A phenylalanine on a β-strand, flanked by a tyrosine and a serine, sat at the heart of this site on the target, a PqqD family protein from Tolumonas. The binder was a nanobody. All structures and binding changes described here were computed, and none was measured.

Target sequence: MFLVRNPDVPSTEMKGEHVVMDLVSGKYFSLQGTAGVIWQLLSSPHTEAELVTKLAQQYQLDEANCYHDTHPFLEQLLAKGLIVQRD

Starting nanobody: EVQLQASGGGLVQAGGSLRLSCAASGRTSSINVVAWFRQAPGKEREFVTAIESSLGFISYTDSVKGRFTISRDNAKNTVYLEMNSLKPEDTAVYYCATPKKRPDPFAFSPEDYAYWGQGTQVTVSS

Structure prediction before any mutation:
Amino acid sequence: MFLVRNPDVPSTEMKGEHVVMDLVSGKYFSLQGTAGVIWQLLSSPHTEAELVTKLAQQYQLDEANCYHDTHPFLEQLLAKGLIVQRD
Amino acid sequence: EVQLQASGGGLVQAGGSLRLSCAASGRTSSINVVAWFRQAPGKEREFVTAIESSLGFISYTDSVKGRFTISRDNAKNTVYLEMNSLKPEDTAVYYCATPKKRPDPFAFSPEDYAYWGQGTQVTVSS
Repeated sequence: MFLVRNPDVPSTEMKGEHVVMDLVSGKYFSLQGTAGVIWQLLSSPHTEAELVTKLAQQYQLDEANCYHDTHPFLEQLLAKGLIVQRD
Repeated sequence: EVQLQASGGGLVQAGGSLRLSCAASGRTSSINVVAWFRQAPGKEREFVTAIESSLGFISYTDSVKGRFTISRDNAKNTVYLEMNSLKPEDTAVYYCATPKKRPDPFAFSPEDYAYWGQGTQVTVSS
């Protein structure tokens, strides 16, 4: 199961900040830090395991702790339609 | 237990600027999300912006896009709202709040928030 940005959700990057516009909810988001790295990685399809491995390596974290911190966020991005699943 | 103290409201002409502060005290180490809501006369309290500090996620309602900036000073346990290019429709009482138990960075409803500061009045004249 691969996760990727929803192509119908516009976003732009400037100096490590990602601005994401959710036209359905009437909100826009600034993603920095870990959230920004996740958004950047999801410009291409990744499994959750691949994401967790890359984040744990980048931040020198234990993979189990990294999963615990990132999994709920990914589930919320999916539920809000900001990212989608693909086969 | 968390106490919030909002300040910095006032009267300003259209096009002007204000900076609101939300100072937190009590059990502040567990606060990962702080939001600003506003309530105009005759309207319901509406979401303006929130900052989630652990992942680096900030959200804004579309009507304040490019005009408002939320930030946090961790040393002072204070969240700021910089309001620029103010319009008469920004006139409202502004409230800061923190969520109940498990912060949700997509919590845009007042019912998602448990601890509220007292409001600060912002009035923008034309």

Numbered sequentially along each chain, with no antibody scheme, that phenylalanine was target Phe29. The nanobody surrounded it with Phe57 and Ser59 from CDR2 and Phe106 and Phe108 from CDR3. Alongside, binder residues 56, 58, 60 and 62 formed backbone hydrogen bonds with target Gln32, Ser30, Tyr28 and Gly26, much as neighbouring strands do in a sheet. Each candidate was made by mutating the best nanobody so far, called the parent.

The first candidate, G56D, was predicted to bind more weakly than the start. In CDR2, Asp56 kept the glycine's backbone bond to target Gln32 and added contact with Gly33. However, the binder lost hydrogen bonds from Leu55 to target Thr34 and from Asp104 to target Gln76, along with Lys65's contact with target Met21. The added side chain may have nudged the whole interface, and the mutation was dropped.

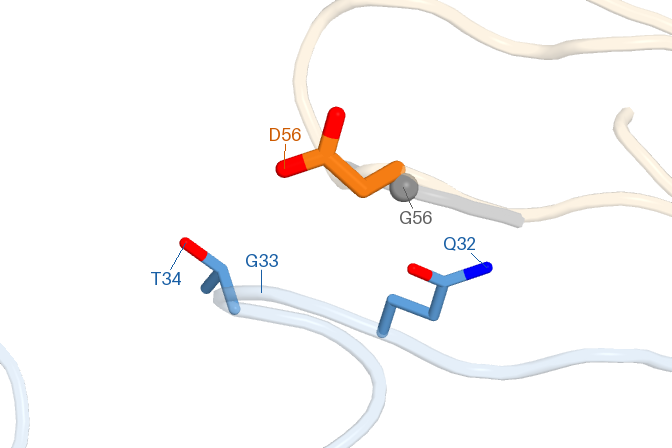
G56D beside target Gln32, Gly33 and Thr34, with the old side chain in gray, the new one in orange and target residues in blue. Throughout, dashed lines are the polar contacts of just the one model drawn; only those that persist from model to model count as bonds in the text.

With L55F, F57L, F106G and F108L together, predicted affinity fell steeply. The three phenylalanine rings around target Phe29 were all removed, while the leucine against target Thr34 and Phe73 grew bulkier. No reliable bound arrangement emerged, so lost aromatic packing was a plausible explanation, but no single mutation could be blamed.

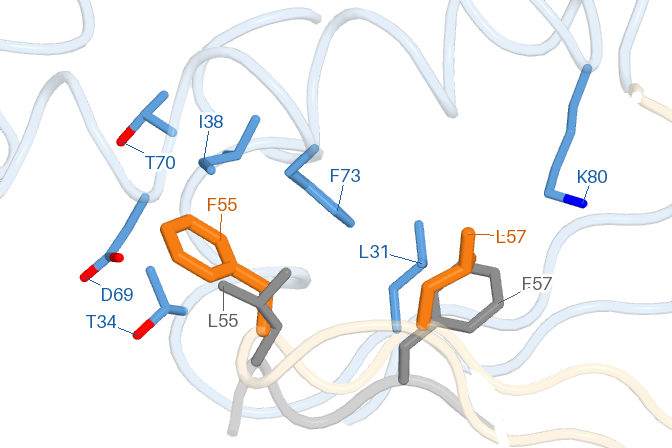
L55F and F57L near target Leu31, Thr34, Ile38 and Phe73.

Combining G56F, F57Y, S59D and F108Y was predicted to destabilize the complex severely, and the nanobody could not be placed with confidence. In the parent, positions 57, 59 and 108 all touched target Phe29. Adding hydroxyls and a carboxylate around that nonpolar ring could be costly, as could replacing a flexible glycine with phenylalanine.

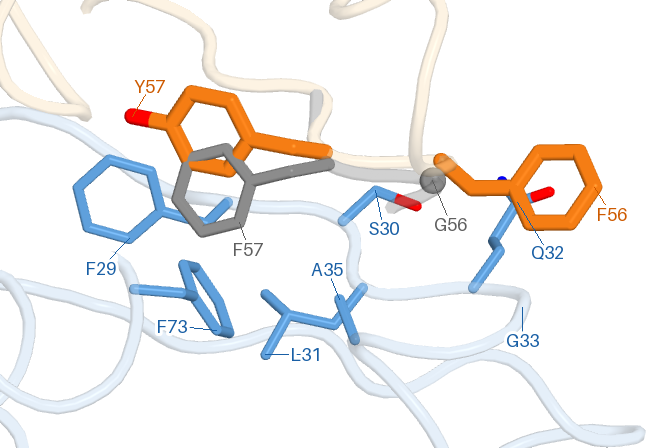
G56F and F57Y, laid onto the parent's pose, with target Phe29, Leu31, Gln32 and Phe73.

L55M, in CDR2, made the modelled interaction stronger, and this candidate became the parent. Like leucine, Met55 lay against target Thr34 and Phe73 and formed backbone bonds with Thr34 and Ala35. The unchanged contacts did not explain the gain, though an unbranched, flexible side chain may fit more easily between these helices.

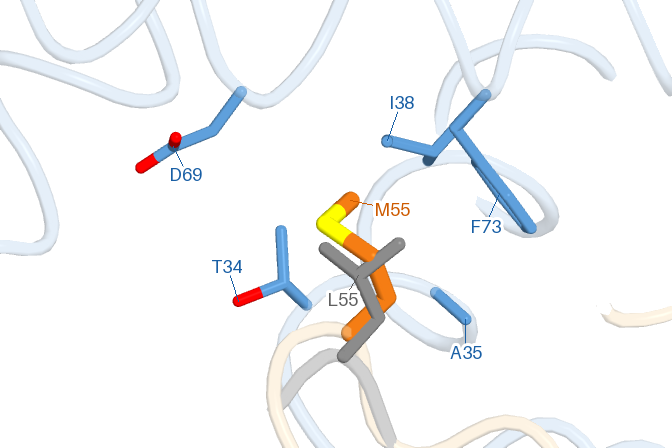
L55M among target Thr34, Ala35, Ile38, Asp69 and Phe73.

Next came S53L, G56D, R102P and D104N, and predicted affinity rose, so all four were carried forward. Binder positions 53 and 102 had no lasting target contact before or after, and 104 only grazed target Gln76. Asp56 kept the backbone bond to target Gln32 and also rested against that residue. Binder Met55 reached target Asp69 but lost its bond to Thr34, and binder Phe57 settled against target Ala35. Since G56D alone had been unfavorable in the starting design, either its effect depended on context or the other mutations outweighed it, perhaps by shaping the loops.

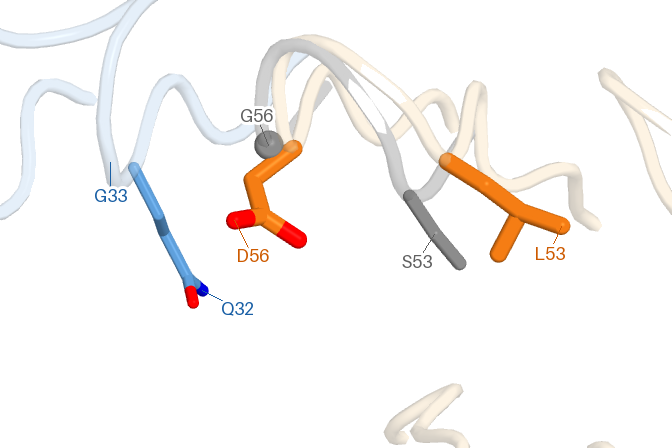
G56D and S53L with target Gln32 and Gly33.

The candidate carrying M55Y and I58W was predicted to bind far more weakly. In the parent, Met55 fitted against target Thr34, Asp69 and Phe73, and Ile58 lay on target Ser30 within the strand pairing. Two large aromatics may have crowded this stretch, although there was no trustworthy structure in which to check.

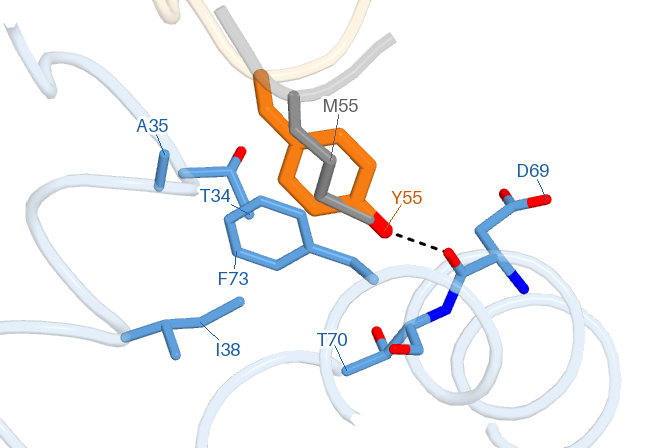
M55Y beside target Thr34, Ala35, Asp69 and Phe73.

F106H, alone in CDR3, made the modelled interaction much weaker. Phe106 had occupied a pocket formed by target Phe29, Gln76, Leu77, Lys80 and Leu82. Histidine made hydrogen bonds involving the backbone with target Gln76 and Lys80 but stayed packed only against Lys80. Over in CDR2, the backbone bonds to target Ala35 and Gln32 disappeared. The smaller, more polar ring apparently could not replace phenylalanine's hydrophobic contacts, and the disturbance spread across the interface.

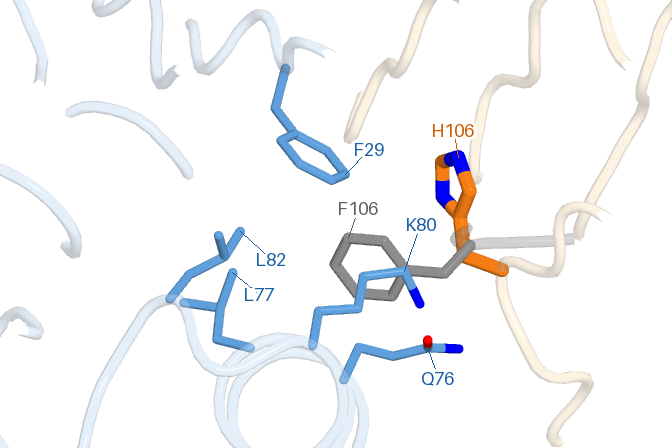
F106H with target Phe29, Gln76, Leu77, Lys80 and Leu82.

Pairing M55T with F57G sent predicted affinity sharply down and left the binding geometry uncertain. Both original side chains had touched target Phe73, and binder Phe57 also met target Phe29, Leu31 and Ala35. A short threonine and a glycine probably left much of that nonpolar surface uncovered.

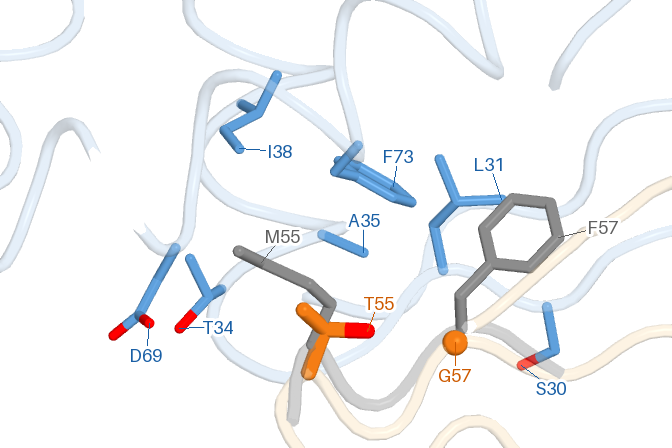
M55T and F57G, laid onto the parent's pose, near target Leu31, Thr34, Ala35 and Phe73.

E52L and I58R, both in CDR2, were predicted to stabilize the complex, giving a new parent. Glu52 had made no consistent contact, whereas Leu52 reached target Phe73, a natural partner for a hydrophobic side chain. Arg58 gave up isoleucine's packing against target Ser30 but preserved the backbone bond, and binder Pro103 gained a backbone hydrogen bond to target Gln76. The leucine contact was an attractive explanation, but neither mutation was tried alone.

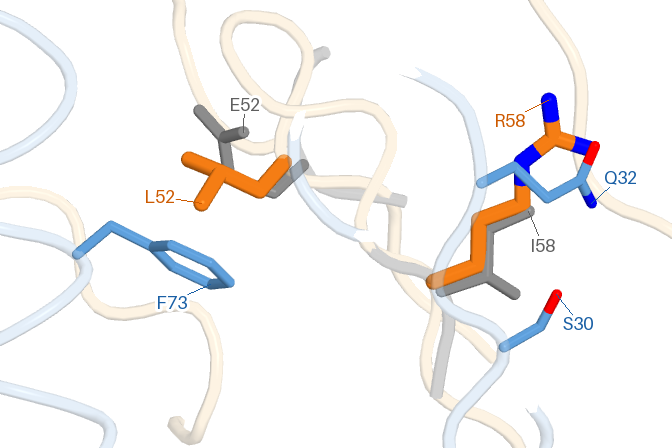
I58R and E52L with target Ser30, Gln32 and Phe73.

F57G by itself caused a large fall in predicted affinity, and no dependable complex was obtained. The ring had bridged target Phe29 and Leu31 on the strand with Ala35 and Phe73 on the helices. This candidate isolated the importance of position 57: glycine presumably emptied that space and loosened the loop as well.

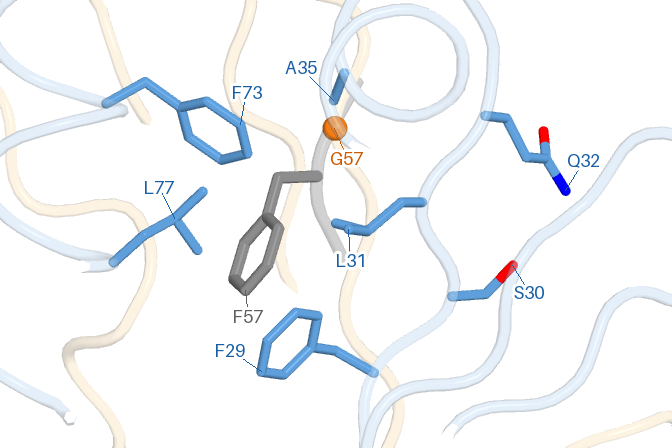
F57G among target Phe29, Leu31, Ala35 and Phe73.

With F57Y and F106Y, the nanobody was predicted to bind much more weakly. Each mutation added just a hydroxyl to a ring lodged beside target Phe29. Burying a hydroxyl is expensive without room and a hydrogen-bond partner, which may be why one or both pockets resisted tyrosine. The new contacts were too uncertain to tell.

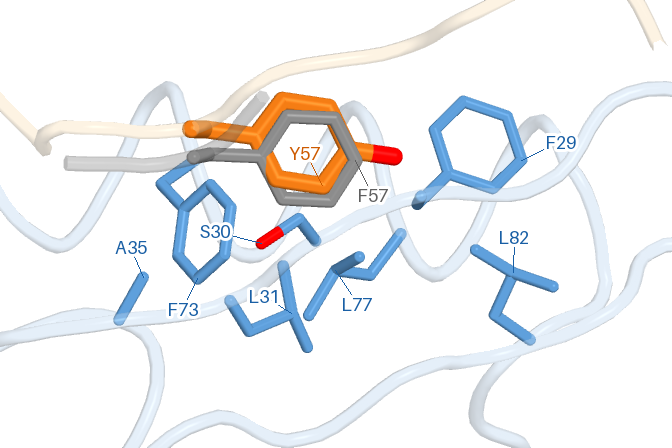
F57Y near target Phe29, Leu31, Phe73 and Leu77.

The modelled interaction got weaker with R58N and P103L. Asn58 retained the backbone bond to target Ser30. In CDR3, Leu103 touched target Pro72 but lacked proline's backbone bond to target Gln76, while binder Met55 picked up target Thr70. The extra packing may not have repaid the loss of that bond or of proline's rigidity, though removing the arginine could also have mattered.

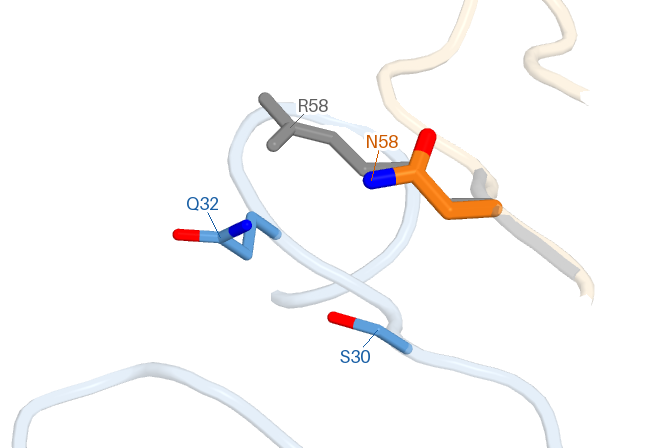
R58N beside target Ser30 and Gln32.

L52I, S54P, F57G and F108Y together were predicted to destabilize the complex greatly, with no convincing placement of the binder. In the parent, Leu52 touched target Phe73, Ser54 brushed target Thr34 and Asp69, and Phe108 rested on target Lys27 and Phe29. Because F57G alone had already produced a large loss, little could be learned about its companions.

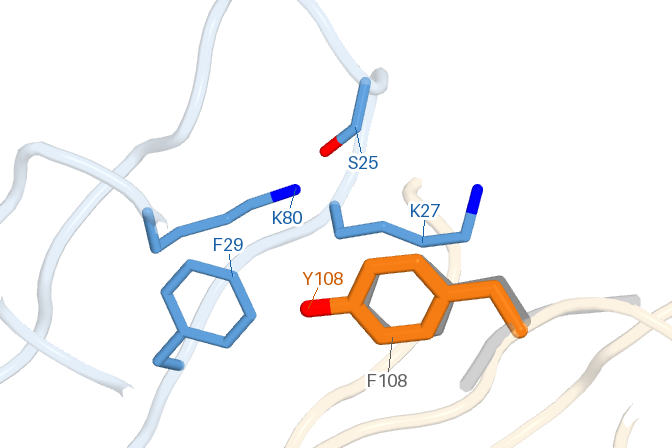
F108Y, laid onto the parent's pose, with target Ser25, Lys27, Phe29 and Lys80.

For D56G with P103L, predicted affinity fell. Gly56 kept the backbone bond to target Gln32 but lost aspartate's packing there, and binder Phe57 slipped off target Ala35. Leu103 again exchanged the bond to target Gln76 for contact with Pro72. Both candidates containing P103L thus trailed the parent, which suggested a preference for proline without isolating it.

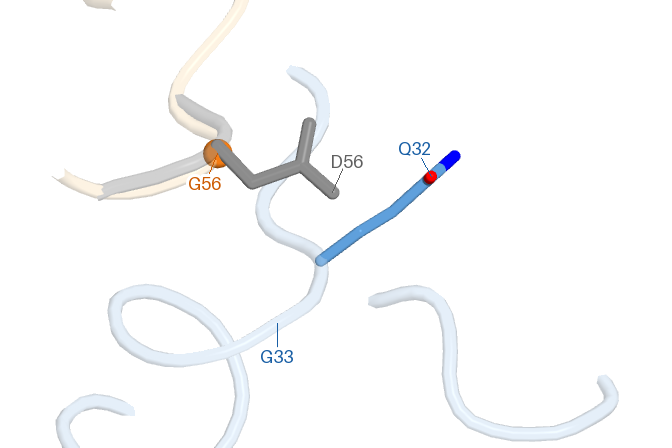
D56G next to target Gln32 and Gly33.

The single mutant F106D was predicted to bind far more weakly. Asp106 only skimmed target Ala79 and Lys80, abandoning the ring's contacts with Phe29, Gln76 and Leu82. Binder Phe57 left target Ala35 and reached Leu77 and Lys80, implying that the nanobody had shifted. As with histidine, a polar residue seemed a poor match for this largely hydrophobic pocket.

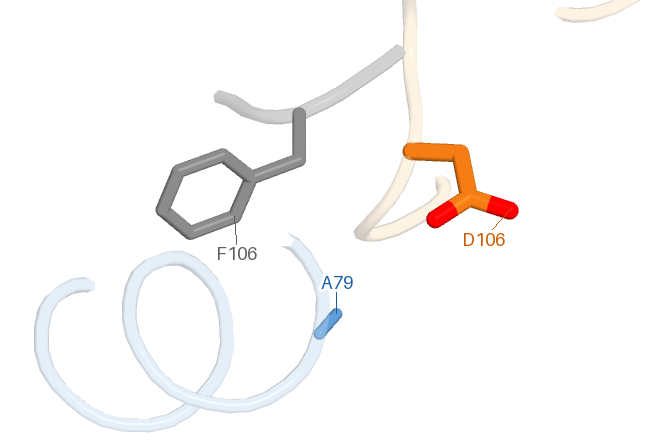
F106D near target Ala79, with the parent laid onto the new pose.

M55L, D56H, R58L and S59E made the modelled interaction much weaker and its geometry unreliable. All four lay in the CDR2 stretch that followed the target's backbone. Glutamate put a longer, charged side chain where Ser59 had met target Phe29, and M55L reversed an earlier gain, but their shares could not be separated from the others.

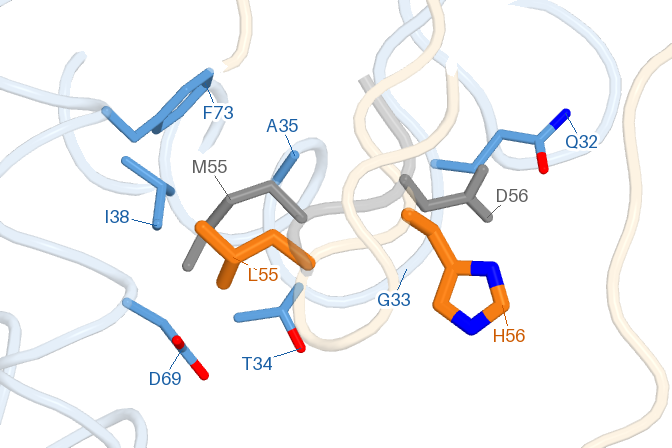
M55L and D56H with target Gln32, Thr34, Asp69 and Phe73.

With M55L, D56G, R58I and N104D, predicted affinity dropped a long way. These mutations restored starting residues, and hydrogen bonds to target Thr34 and Gln76 returned at binder positions 55 and 104, while Ile58 lay against target Ser30. Lost were the packing against target Asp69, Gln32 and Ala35 and the bond from binder Pro103 to target Gln76. The parent's residues apparently suited the site better as a set, despite the recovered bonds.

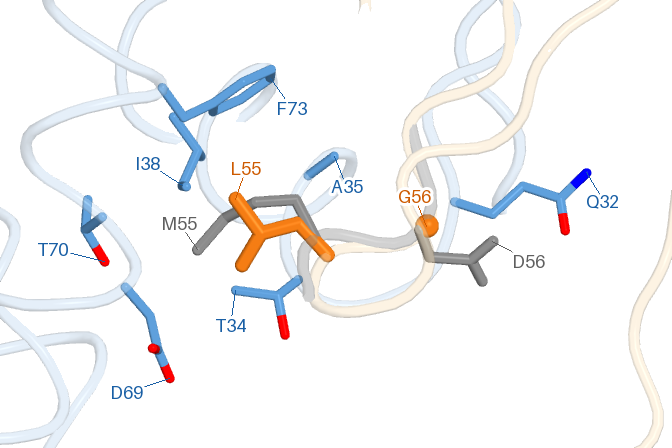
M55L and D56G near target Gln32, Thr34, Ala35, Asp69 and Phe73.

The best design overall was therefore the candidate that introduced E52L and I58R, on top of S53L, L55M, G56D, R102P and D104N. It was predicted to bind far more tightly than the start, with a confidently modelled interface.

Final nanobody: EVQLQASGGGLVQAGGSLRLSCAASGRTSSINVVAWFRQAPGKEREFVTAILLSMDFRSYTDSVKGRFTISRDNAKNTVYLEMNSLKPEDTAVYYCATPKKPPNPFAFSPEDYAYWGQGTQVTVSS

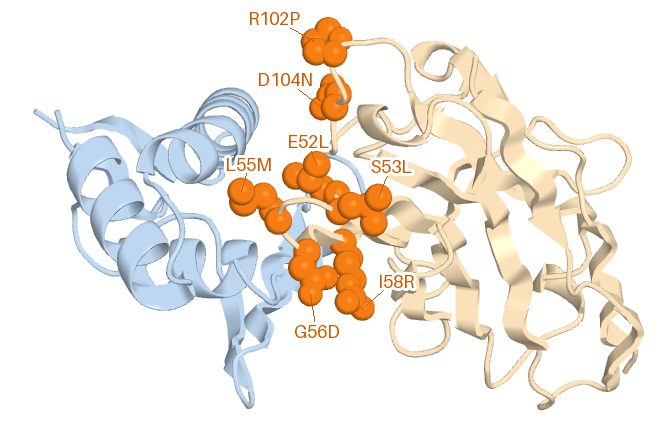
The whole final complex, with the target in pale blue, the binder in pale orange and side chains that differ from the start as orange spheres.

Against this target, the predictions favored phenylalanine at binder positions 57 and 106, filling the hydrophobic spaces beside target Phe29. Binder Phe108 and a small Ser59 completed that cluster, although neither was tested alone. Methionine was preferred to leucine at binder position 55, and the best design added a nonpolar Leu52 against target Phe73. It also preserved the backbone pairing from target Gly26 to Gln32, where charged Asp56 and Arg58 were accommodated on the binder, and kept binder Pro103 near target Gln76. The predictions argued most clearly against removing the ring at 57 or putting a polar residue at 106. More tentatively, since these changes came in groups, they disfavored tyrosine in place of the central phenylalanines, bulky aromatics at 55, 56 or 58, and an acidic side chain at 59.